User: I want to learn what makes a binder design better against one particular target, T9SS type A sorting domain-containing protein from Nibrella. The two chains are numbered sequentially.
Target sequence: MELTHFSGKAFGNSVQLFWETAWERNADRFVVERSRDLKEFIPVGDPVKSVGDTENRNRYTFVDKHPFPGANYYRLRQIDKDGTTDLSKVISVVVNADQEAMLAYQSAENGDIRVLLNAIDAKGMKLHNLSGQPVSAQAIHLADTEWVIRPASPLVPGVYLISIDSETGLKRLKFFAQ
Starting binder, a 77-residue minibinder: SSEWRRIKLASGNFRGALFIAQEYLAELASADLEERRLIERLARLAVFLGKDPEAREERLREMEEVIEEIERRRRER

Computed backbone of the complex, before any changes:
Amino acid sequence: MELTHFSGKAFGNSVQLFWETAWERNADRFVVERSRDLKEFIPVGDPVKSVGDTENRNRYTFVDKHPFPGANYYRLRQIDKDGTTDLSKVISVVVNADQEAMLAYQSAENGDIRVLLNAIDAKGMKLHNLSGQPVSAQAIHLADTEWVIRPASPLVPGVYLISIDSETGLKRLKFFAQ
Amino acid sequence: SSEWRRIKLASGNFRGALFIAQEYLAELASADLEERRLIERLARLAVFLGKDPEAREERLREMEEVIEEIERRRRER
């Protein structure tokens, strides 16, 4: 096959990849591979089935939903029907880490803790006091960008810490309880 | 300090906007109910500033207006 174009662009928290072939022969599938450092490439998502044998131009798209913050390096592993492979050029896409944002505050209405997130895919949250001791609370995912932490008992006034488990690592956030 | 915050916000830098909002959030516990609502609105504007690029300039303008209202109320108290 002949790969005529391979590019990518950051799109919010994702990377959209695009490639094009002039013609394909003996082609089976493409595997998108990603690296943080150009040393180790790992497969991302499911393989993209190729058209197979064709003399016609074909275009493909793929979305990496959880790229690394900062530089991401991509290549295509082109897999033929007989299992032989070929690698594309490497491209780089920078996912702007400056767009990650998080803030927390105690709601004036009911004492719940609101956690606002942008560009952070949170899996869960835990609450700690300033001494590092766990504080019993329920973490509730309300929407894409918003969580509520509901303490089991009213919080004593002071500084608290939220630990956020995310795809890009552990994050920490403080707020003031009143 | 509000002049410095206004200059920083006008730069349109996400980190600047988050920094300003975080400074106000540190003062949330000592604020009256109306000031708390303004600070909470400021926090939402700052966190979501980049979510819709077409609305970014309007969001920045709203942040400036909220900050001016907070500082006006503080001077009158």
Where does the binder sit?

Expert: Mostly against two target strand stretches, Ala101 to Gln106 and Leu116 to Asn118, with loops around them. The centre is greasy: target Leu103, Tyr105, Leu116 and Leu117. Around it lie polar and charged target residues, including Asp98, Glu146 and Gln178.

In the starting model, binder helix 2 brings Phe14, Arg15, Leu18, Gln22, Leu25 and Ala26. Helix 3 brings Arg36, Glu40, Arg44 and Val47, and the loop after it adds Phe48. The structures and effects discussed here are all computed, the effects from modelled interfaces; none was measured by experiment.

User: Trial 1 is Gln22Asp, in helix 2. What does it do?

Expert: The predicted effect is neutral, so the working design remains the starting one. Gln22 packs on target Leu103, and so does Asp22 in the new model. Binder Val47 also picks up target Ala101. Retaining the Leu103 contact probably explains why so little changes, even with a new negative charge.

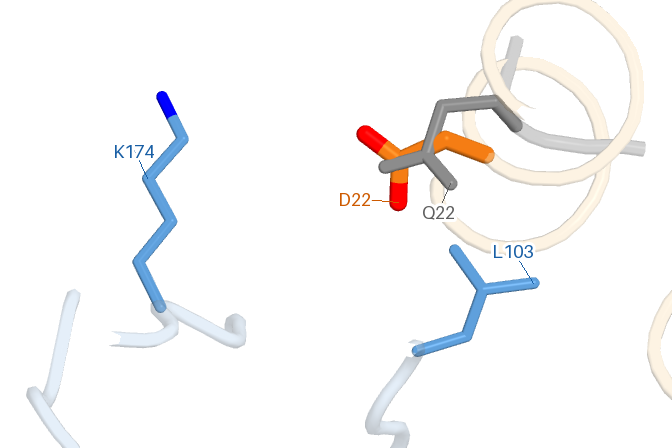
Close-up of Gln22Asp near target Leu103 and Lys174, with the old side chain in gray, the new one in orange and the target's residues in blue. Only one of the repeated predictions is pictured each time, with dashes for its possible hydrogen bonds; the text goes by what most predictions agree on, which may be fewer bonds.

User: Trial 2 combines three helix 3 mutations, Leu33Tyr/Arg36Trp/Glu40Met. How does that go?

Expert: Computed binding goes down sharply, and the working design is kept. Before the change, Leu33 only grazes target Ala108, Arg36 hydrogen-bonds to Gln178, and Glu40 packs on Tyr105 while its side chain hydrogen-bonds to the backbone of Ala108. The triple mutant has no reliably predicted placement, so its new contacts can't be read. One likely factor is the loss of polar groups that were making hydrogen bonds, but the trial can't say which mutation matters most.

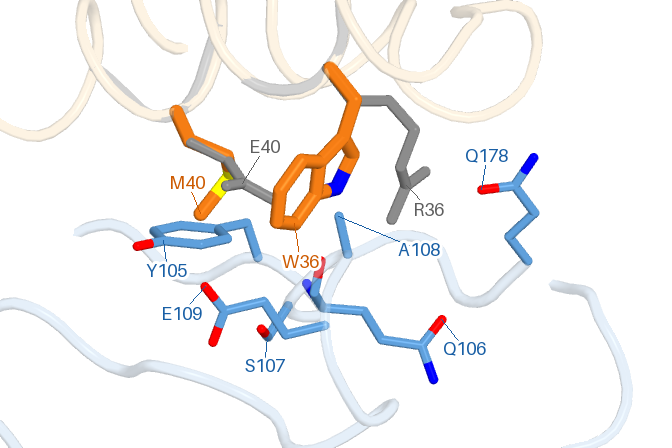
Close-up of Glu40Met and Arg36Trp, laid onto the earlier design's pose, near target Tyr105, Ala108 and Gln178.

User: Trial 3 is a single mutation in helix 2, Leu25Met. Both side chains are hydrophobic, so does it matter?

Expert: It does: the modelled interaction gets weaker, and Leu25 stays. Yet Met25 packs on the same two target residues as Leu25, Leu103 and Tyr105, and the backbone of binder Leu28 even gains a hydrogen bond to Gln178. The contacts therefore don't explain the drop. Because this mutation was made alone, though, the predicted loss belongs to it.

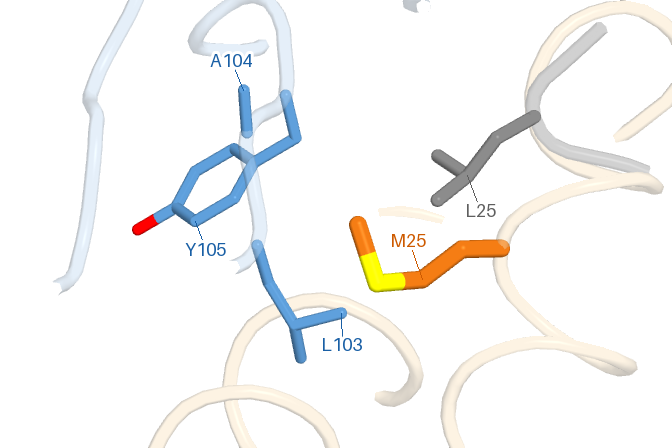
Close-up of Leu25Met near target Leu103, Ala104 and Tyr105.

User: Trial 4 is Phe14Tyr/Ala26Ser/Glu40Asn, two mutations in helix 2 and one in helix 3.

Expert: The predicted effect is strongly negative, and the working design is unchanged. Phe14 had packed on target Gln99, Ala26 on Phe176, and Glu40 on Tyr105 with its hydrogen bond to the Ala108 backbone. The model gives no trustworthy arrangement for the mutant. Asn is shorter than Glu and may not reach the same partners, but the three changes are not separated.

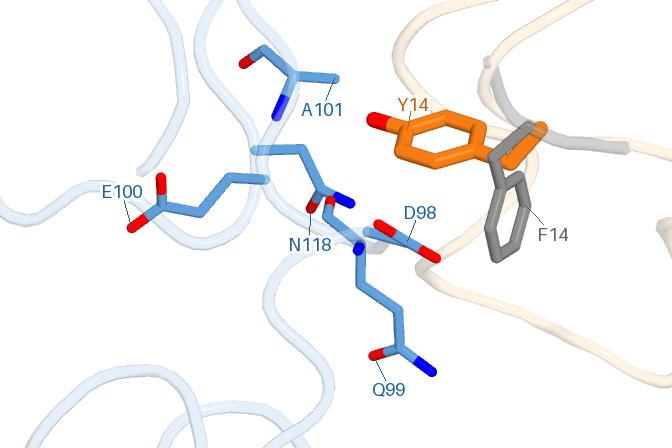
Close-up of Phe14Tyr, laid onto the earlier design's pose, near target Asp98, Gln99 and Ala101.

User: Trial 5 is Gln22Met/Ala29Pro/Phe48His. That touches helix 2 twice and the loop after helix 3.

Expert: Computed binding holds level, so none of the three is carried forward. Met22 still packs on target Leu103. Pro29 packs on Gln178, which Ala29 had only brushed. Phe48 had packed on Thr145, whereas His48 packs on Asn118, and Val47 adds Ala101 and Met102. His is still aromatic, which may help it serve at this spot, though gains and losses among the three could be cancelling out.

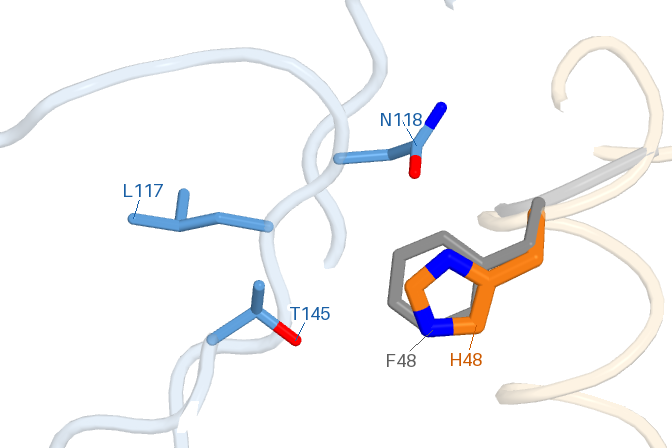
Close-up of Phe48His, with the old binder laid onto the new pose, near target Leu117, Asn118 and Thr145.

User: Trial 6 is Leu18Pro/Glu40Ser/Lys51Arg, in helix 2, helix 3 and the following loop.

Expert: The modelled interaction gets much weaker, and the working design stands. Leu18 had packed on target Ala101 and Leu103, Glu40 had its contacts with Tyr105 and Ala108, and Lys51 lay lightly against Asn118 and Thr145. No dependable pose emerges for the mutant. Proline tends to disrupt a helix, so Leu18Pro is a reasonable suspect, but the blame can't be assigned. Ala29Pro, towards the end of the same helix, came in a group that was tolerated.

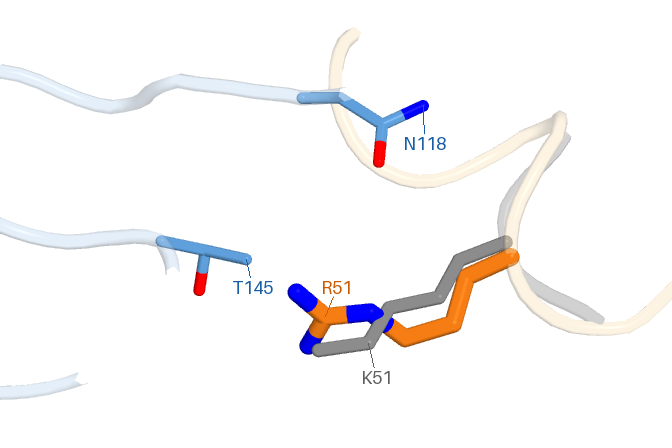
Close-up of Lys51Arg, laid onto the earlier design's pose, near target Asn118 and Thr145.

User: Trial 7 is Leu33Ile alone, in helix 3.

Expert: There is essentially no predicted change, and Leu33 is retained. Leu33 lightly meets target Ala108; Ile33 lightly meets Glu109 instead. The two side chains are alike in size and greasiness, and neither does much at the interface, which probably accounts for the flat result.

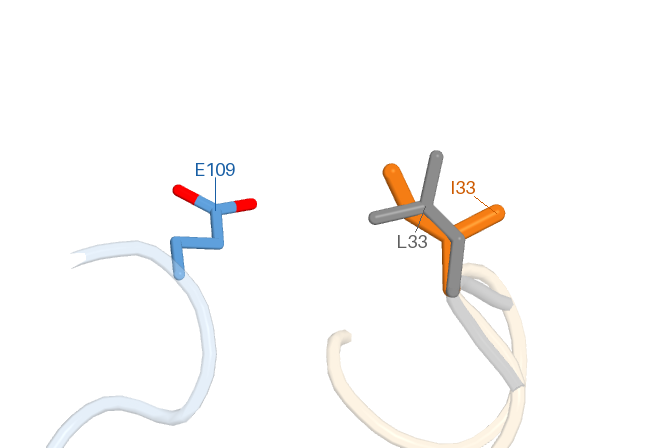
Close-up of Leu33Ile, with the old binder laid onto the new pose, near target Glu109.

User: Trial 8 is Asn13Leu, in the loop just before helix 2. Does Asn13 touch the target at all?

Expert: Computed binding goes up, and Asn13Leu joins the working design. Neither Asn13 nor Leu13 has a lasting contact with the target. The binder's predicted pose shifts, and Leu18 stops packing on Leu103. Nothing in the contacts explains the gain, so it can only be said that the effect appears to be indirect.

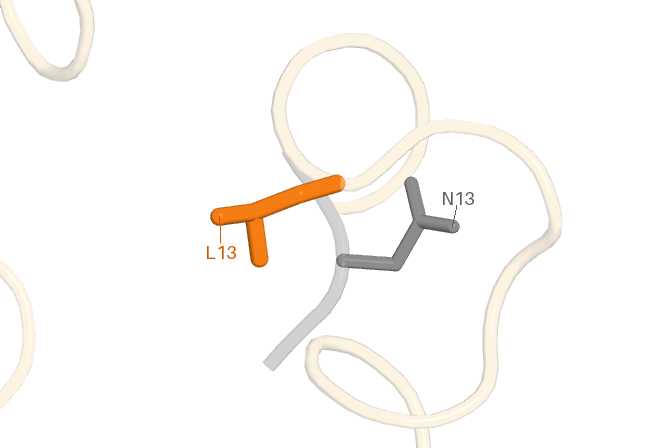
Close-up of Asn13Leu, with no target residue close enough to be drawn.

User: Trial 9 adds Leu33Phe/Arg36Tyr/Ala43Arg to that design, all in helix 3.

Expert: The predicted effect is strongly negative, so the design with Leu13 is kept. In it, Leu33 grazes target Glu109, Arg36 packs on Ala108, and Ala43 lies lightly against Leu103 and Leu116. The mutant is modelled in a different pose, where none of the three new side chains holds a steady contact. A long, charged Arg43 may fit poorly beside those two leucines, but the trial doesn't isolate it.

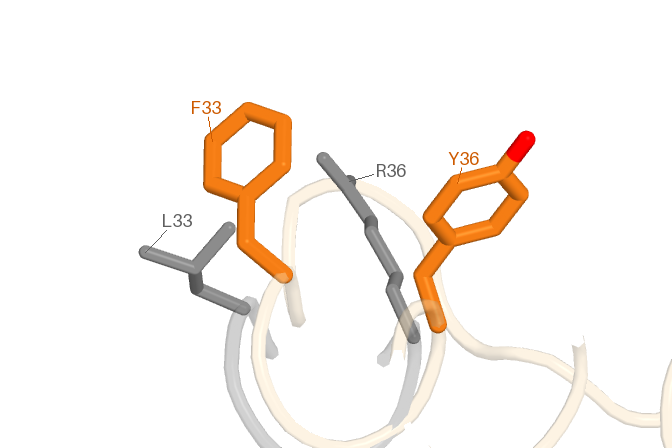
Close-up of Arg36Tyr and Leu33Phe, with the old binder laid onto the new pose and no target residue close enough to be drawn.

User: Trial 10 is Phe14Gln/Leu49Met/Asp52Ser. One is in helix 2, and two are in the loop after helix 3.

Expert: The modelled interaction gets stronger, and all three mutations enter the working design. Phe14 had packed on target Gln99; Gln14 just skims Gln99 and Ala101. Position 49 has no lasting contact before or after. Asp52 had come near target Asp98, and Ser52 has no steady contact. The pose shifts, Phe48 gains Leu116 and Leu117, and Val47 loses Leu117. Removing a negative charge near Asp98 may contribute, but the credit belongs to the group.

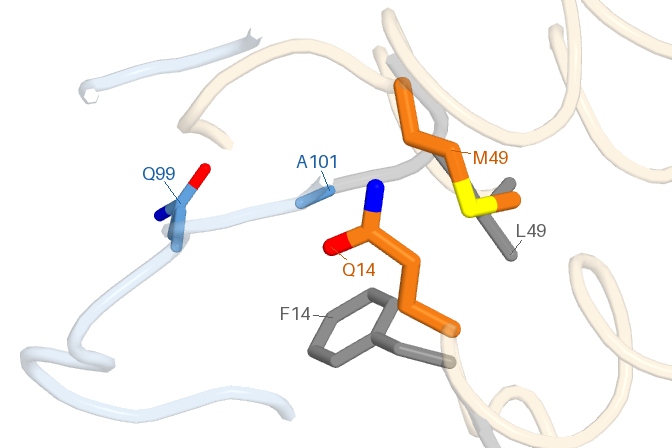
Close-up of Phe14Gln and Leu49Met, with the old binder laid onto the new pose, near target Gln99 and Ala101.

User: Trial 11 is Ala29Val/Glu40Gln/Pro53Arg, with position 53 at helix 4.

Expert: Computed binding falls a long way, and the working design doesn't change. Beforehand, Ala29 packs on target Gln178, Glu40 on Tyr105, and Pro53 lightly touches Val94. The mutant can't be placed with any certainty. Arg53 puts a charge where the nearest target neighbour is a greasy valine, which might hurt, but the old contacts don't show which change is responsible.

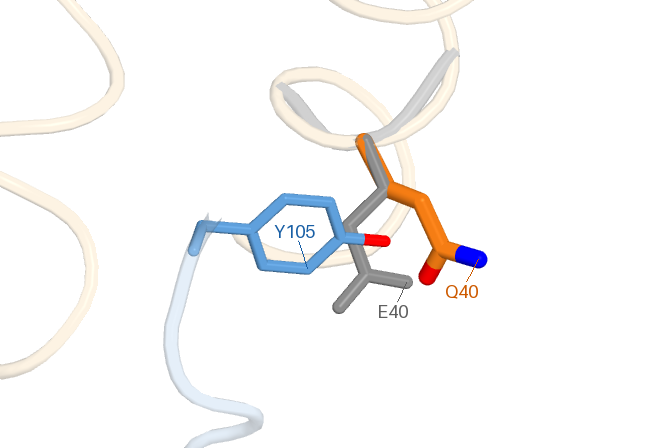
Close-up of Glu40Gln, laid onto the earlier design's pose, near target Tyr105.

User: Trial 12 is Leu28Ile/Leu33Tyr/Glu40Met, one mutation in helix 2 and two in helix 3.

Expert: The predicted effect is negative, and by a large margin; the working design remains. Leu28 had packed on target Tyr105, but Ile28 has no steady contact. Met40 still packs on Tyr105, as Glu40 did, and position 33 is without a lasting contact either way. Phe48 also loses Leu117. The lost hydrophobic contact at position 28 is a plausible contributor, not a proven one.

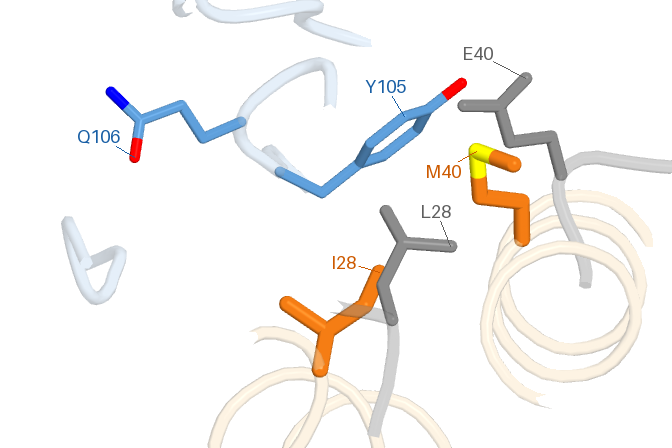
Close-up of Glu40Met and Leu28Ile near target Tyr105 and Gln106.

User: Trial 13 is Leu33Gln/Phe48Ile/Lys51Ile, one mutation in helix 3 and two in the loop after it.

Expert: The modelled interaction gets weaker, so these mutations are dropped. Phe48 had packed on target Leu116, Leu117, Asn118 and Thr145; Ile48 merely grazes Asn118. Ile51 gains packing on Ala97 and Asp98, and position 33 has no steady contact before or after. The pose shifts, with Val47 trading Ala101 for Leu117 and Asn118. Losing the large aromatic ring at 48 probably costs more than Ile51 brings, though the mutations weren't tested apart.

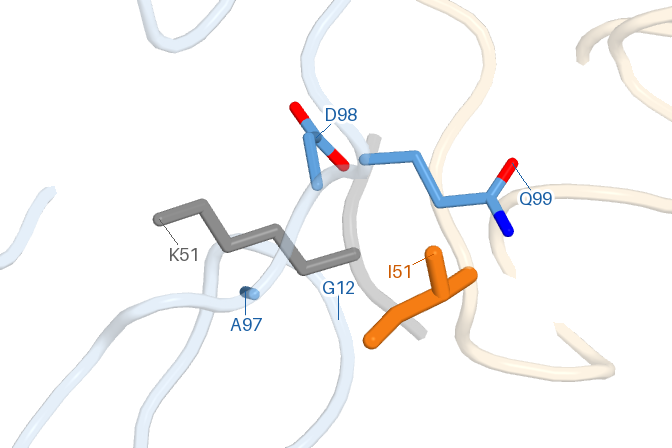
Close-up of Lys51Ile, with the old binder laid onto the new pose, near target Ala97, Asp98 and Gln99.

User: Trial 14 is Phe19Ala/Ala26Leu/Pro53Leu, two mutations in helix 2 and one at helix 4.

Expert: Computed binding goes up, and the working design takes on all three. Position 19 has no lasting target contact before or after. Ala26 had lightly touched target Gln178; Leu26 packs on Phe176, and its backbone hydrogen-bonds to Gln178. Pro53 had lightly touched Val94, while Leu53 lies lightly against Arg36 and Pro69 of the target. The larger hydrophobic side chain at 26 suits Phe176 and is a likely contributor, but the gain is shared by the set.

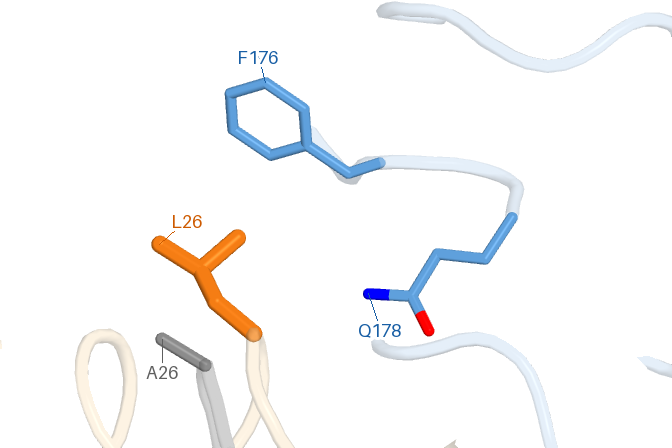
Close-up of Ala26Leu near target Phe176 and Gln178.

User: Trial 15 is Leu28Thr/Phe48Ala/Arg56Phe, in helix 2, the loop and helix 4.

Expert: The modelled interaction gets far weaker, and the working design is left as it was. There, Leu28 packs on target Tyr105, Phe48 on Leu116, Leu117, Asn118 and Thr145, and Arg56 on Pro69 and Gln99. The mutant has no pose that can be relied on. Ala48 is probably too small to replace the broad contacts of Phe48, but the other two changes may also do harm.

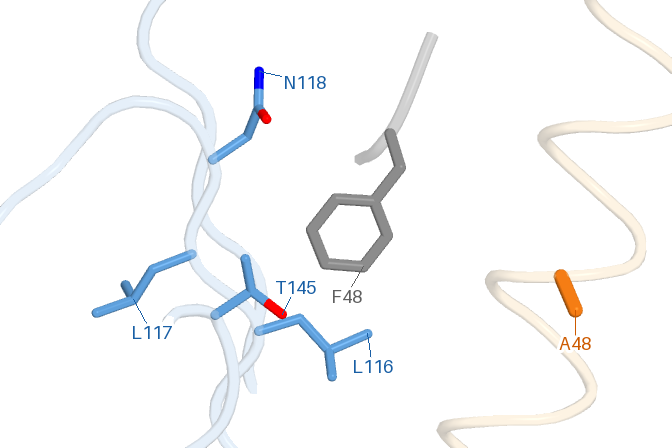
Close-up of Phe48Ala, laid onto the earlier design's pose, near target Leu116, Leu117, Asn118 and Thr145.

User: Which design is best overall?

Expert: The one from trial 14. It carries Asn13Leu, Phe14Gln, Phe19Ala, Ala26Leu, Leu49Met, Asp52Ser and Pro53Leu, and its predicted binding is far better than the starting design's.
Final sequence: SSEWRRIKLASGLQRGALAIAQEYLLELASADLEERRLIERLARLAVFMGKSLEAREERLREMEEVIEEIERRRRER

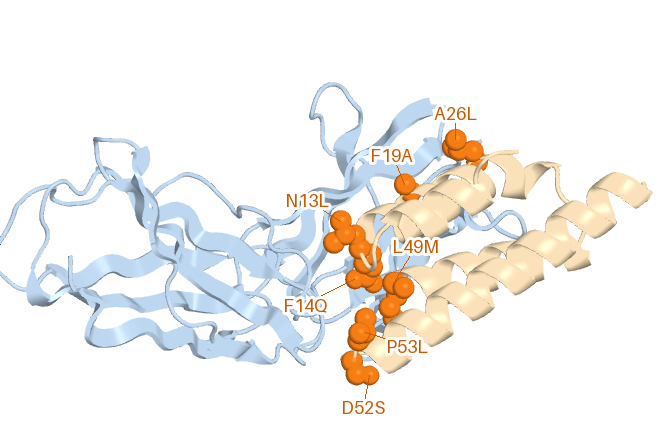
The whole final complex, with the target in pale blue, the binder in pale orange and the side chains that differ from the start as orange spheres.

User: So what does this target want from a binder?

Expert: The predictions favor a greasy core with polar and charged residues around it. In helix 2, Leu25 packs on target Leu103 and Tyr105, and keeping Leu there is the clearest lesson, since Met alone weakens the modelled interaction. Leu28 also meets Tyr105; Ile and Thr appeared only in groups that did much worse. Leu26 suits Phe176, although its gain came with two other mutations.

After helix 3, a large aromatic at 48 looks best against Leu116, Leu117, Asn118 and Thr145. His was tolerated within a group, while the groups with Ile or Ala lost ground. Val47 supports this patch from the helix.

For the polar positions, the predictions favor keeping Glu40 beside Tyr105, since every group that replaced it fell sharply, though it was never tested alone. Arg44 forms a salt bridge with target Glu146 and was never varied. Arg36 is also worth keeping, as Trp and Tyr appeared only in failing groups.

Position 22 is forgiving: Asp alone was neutral, and so was a group with Met. Position 33 accepts Ile but gains nothing from it. Away from direct contact, Asn13Leu shows that a residue can improve the prediction without touching the target.

What to avoid, more tentatively, is proline at position 18 in helix 2, a charged side chain at 43 beside Leu103 and Leu116, and a negative charge at 52 near target Asp98. Each of these rests on grouped mutations, so testing them singly would be the natural next step.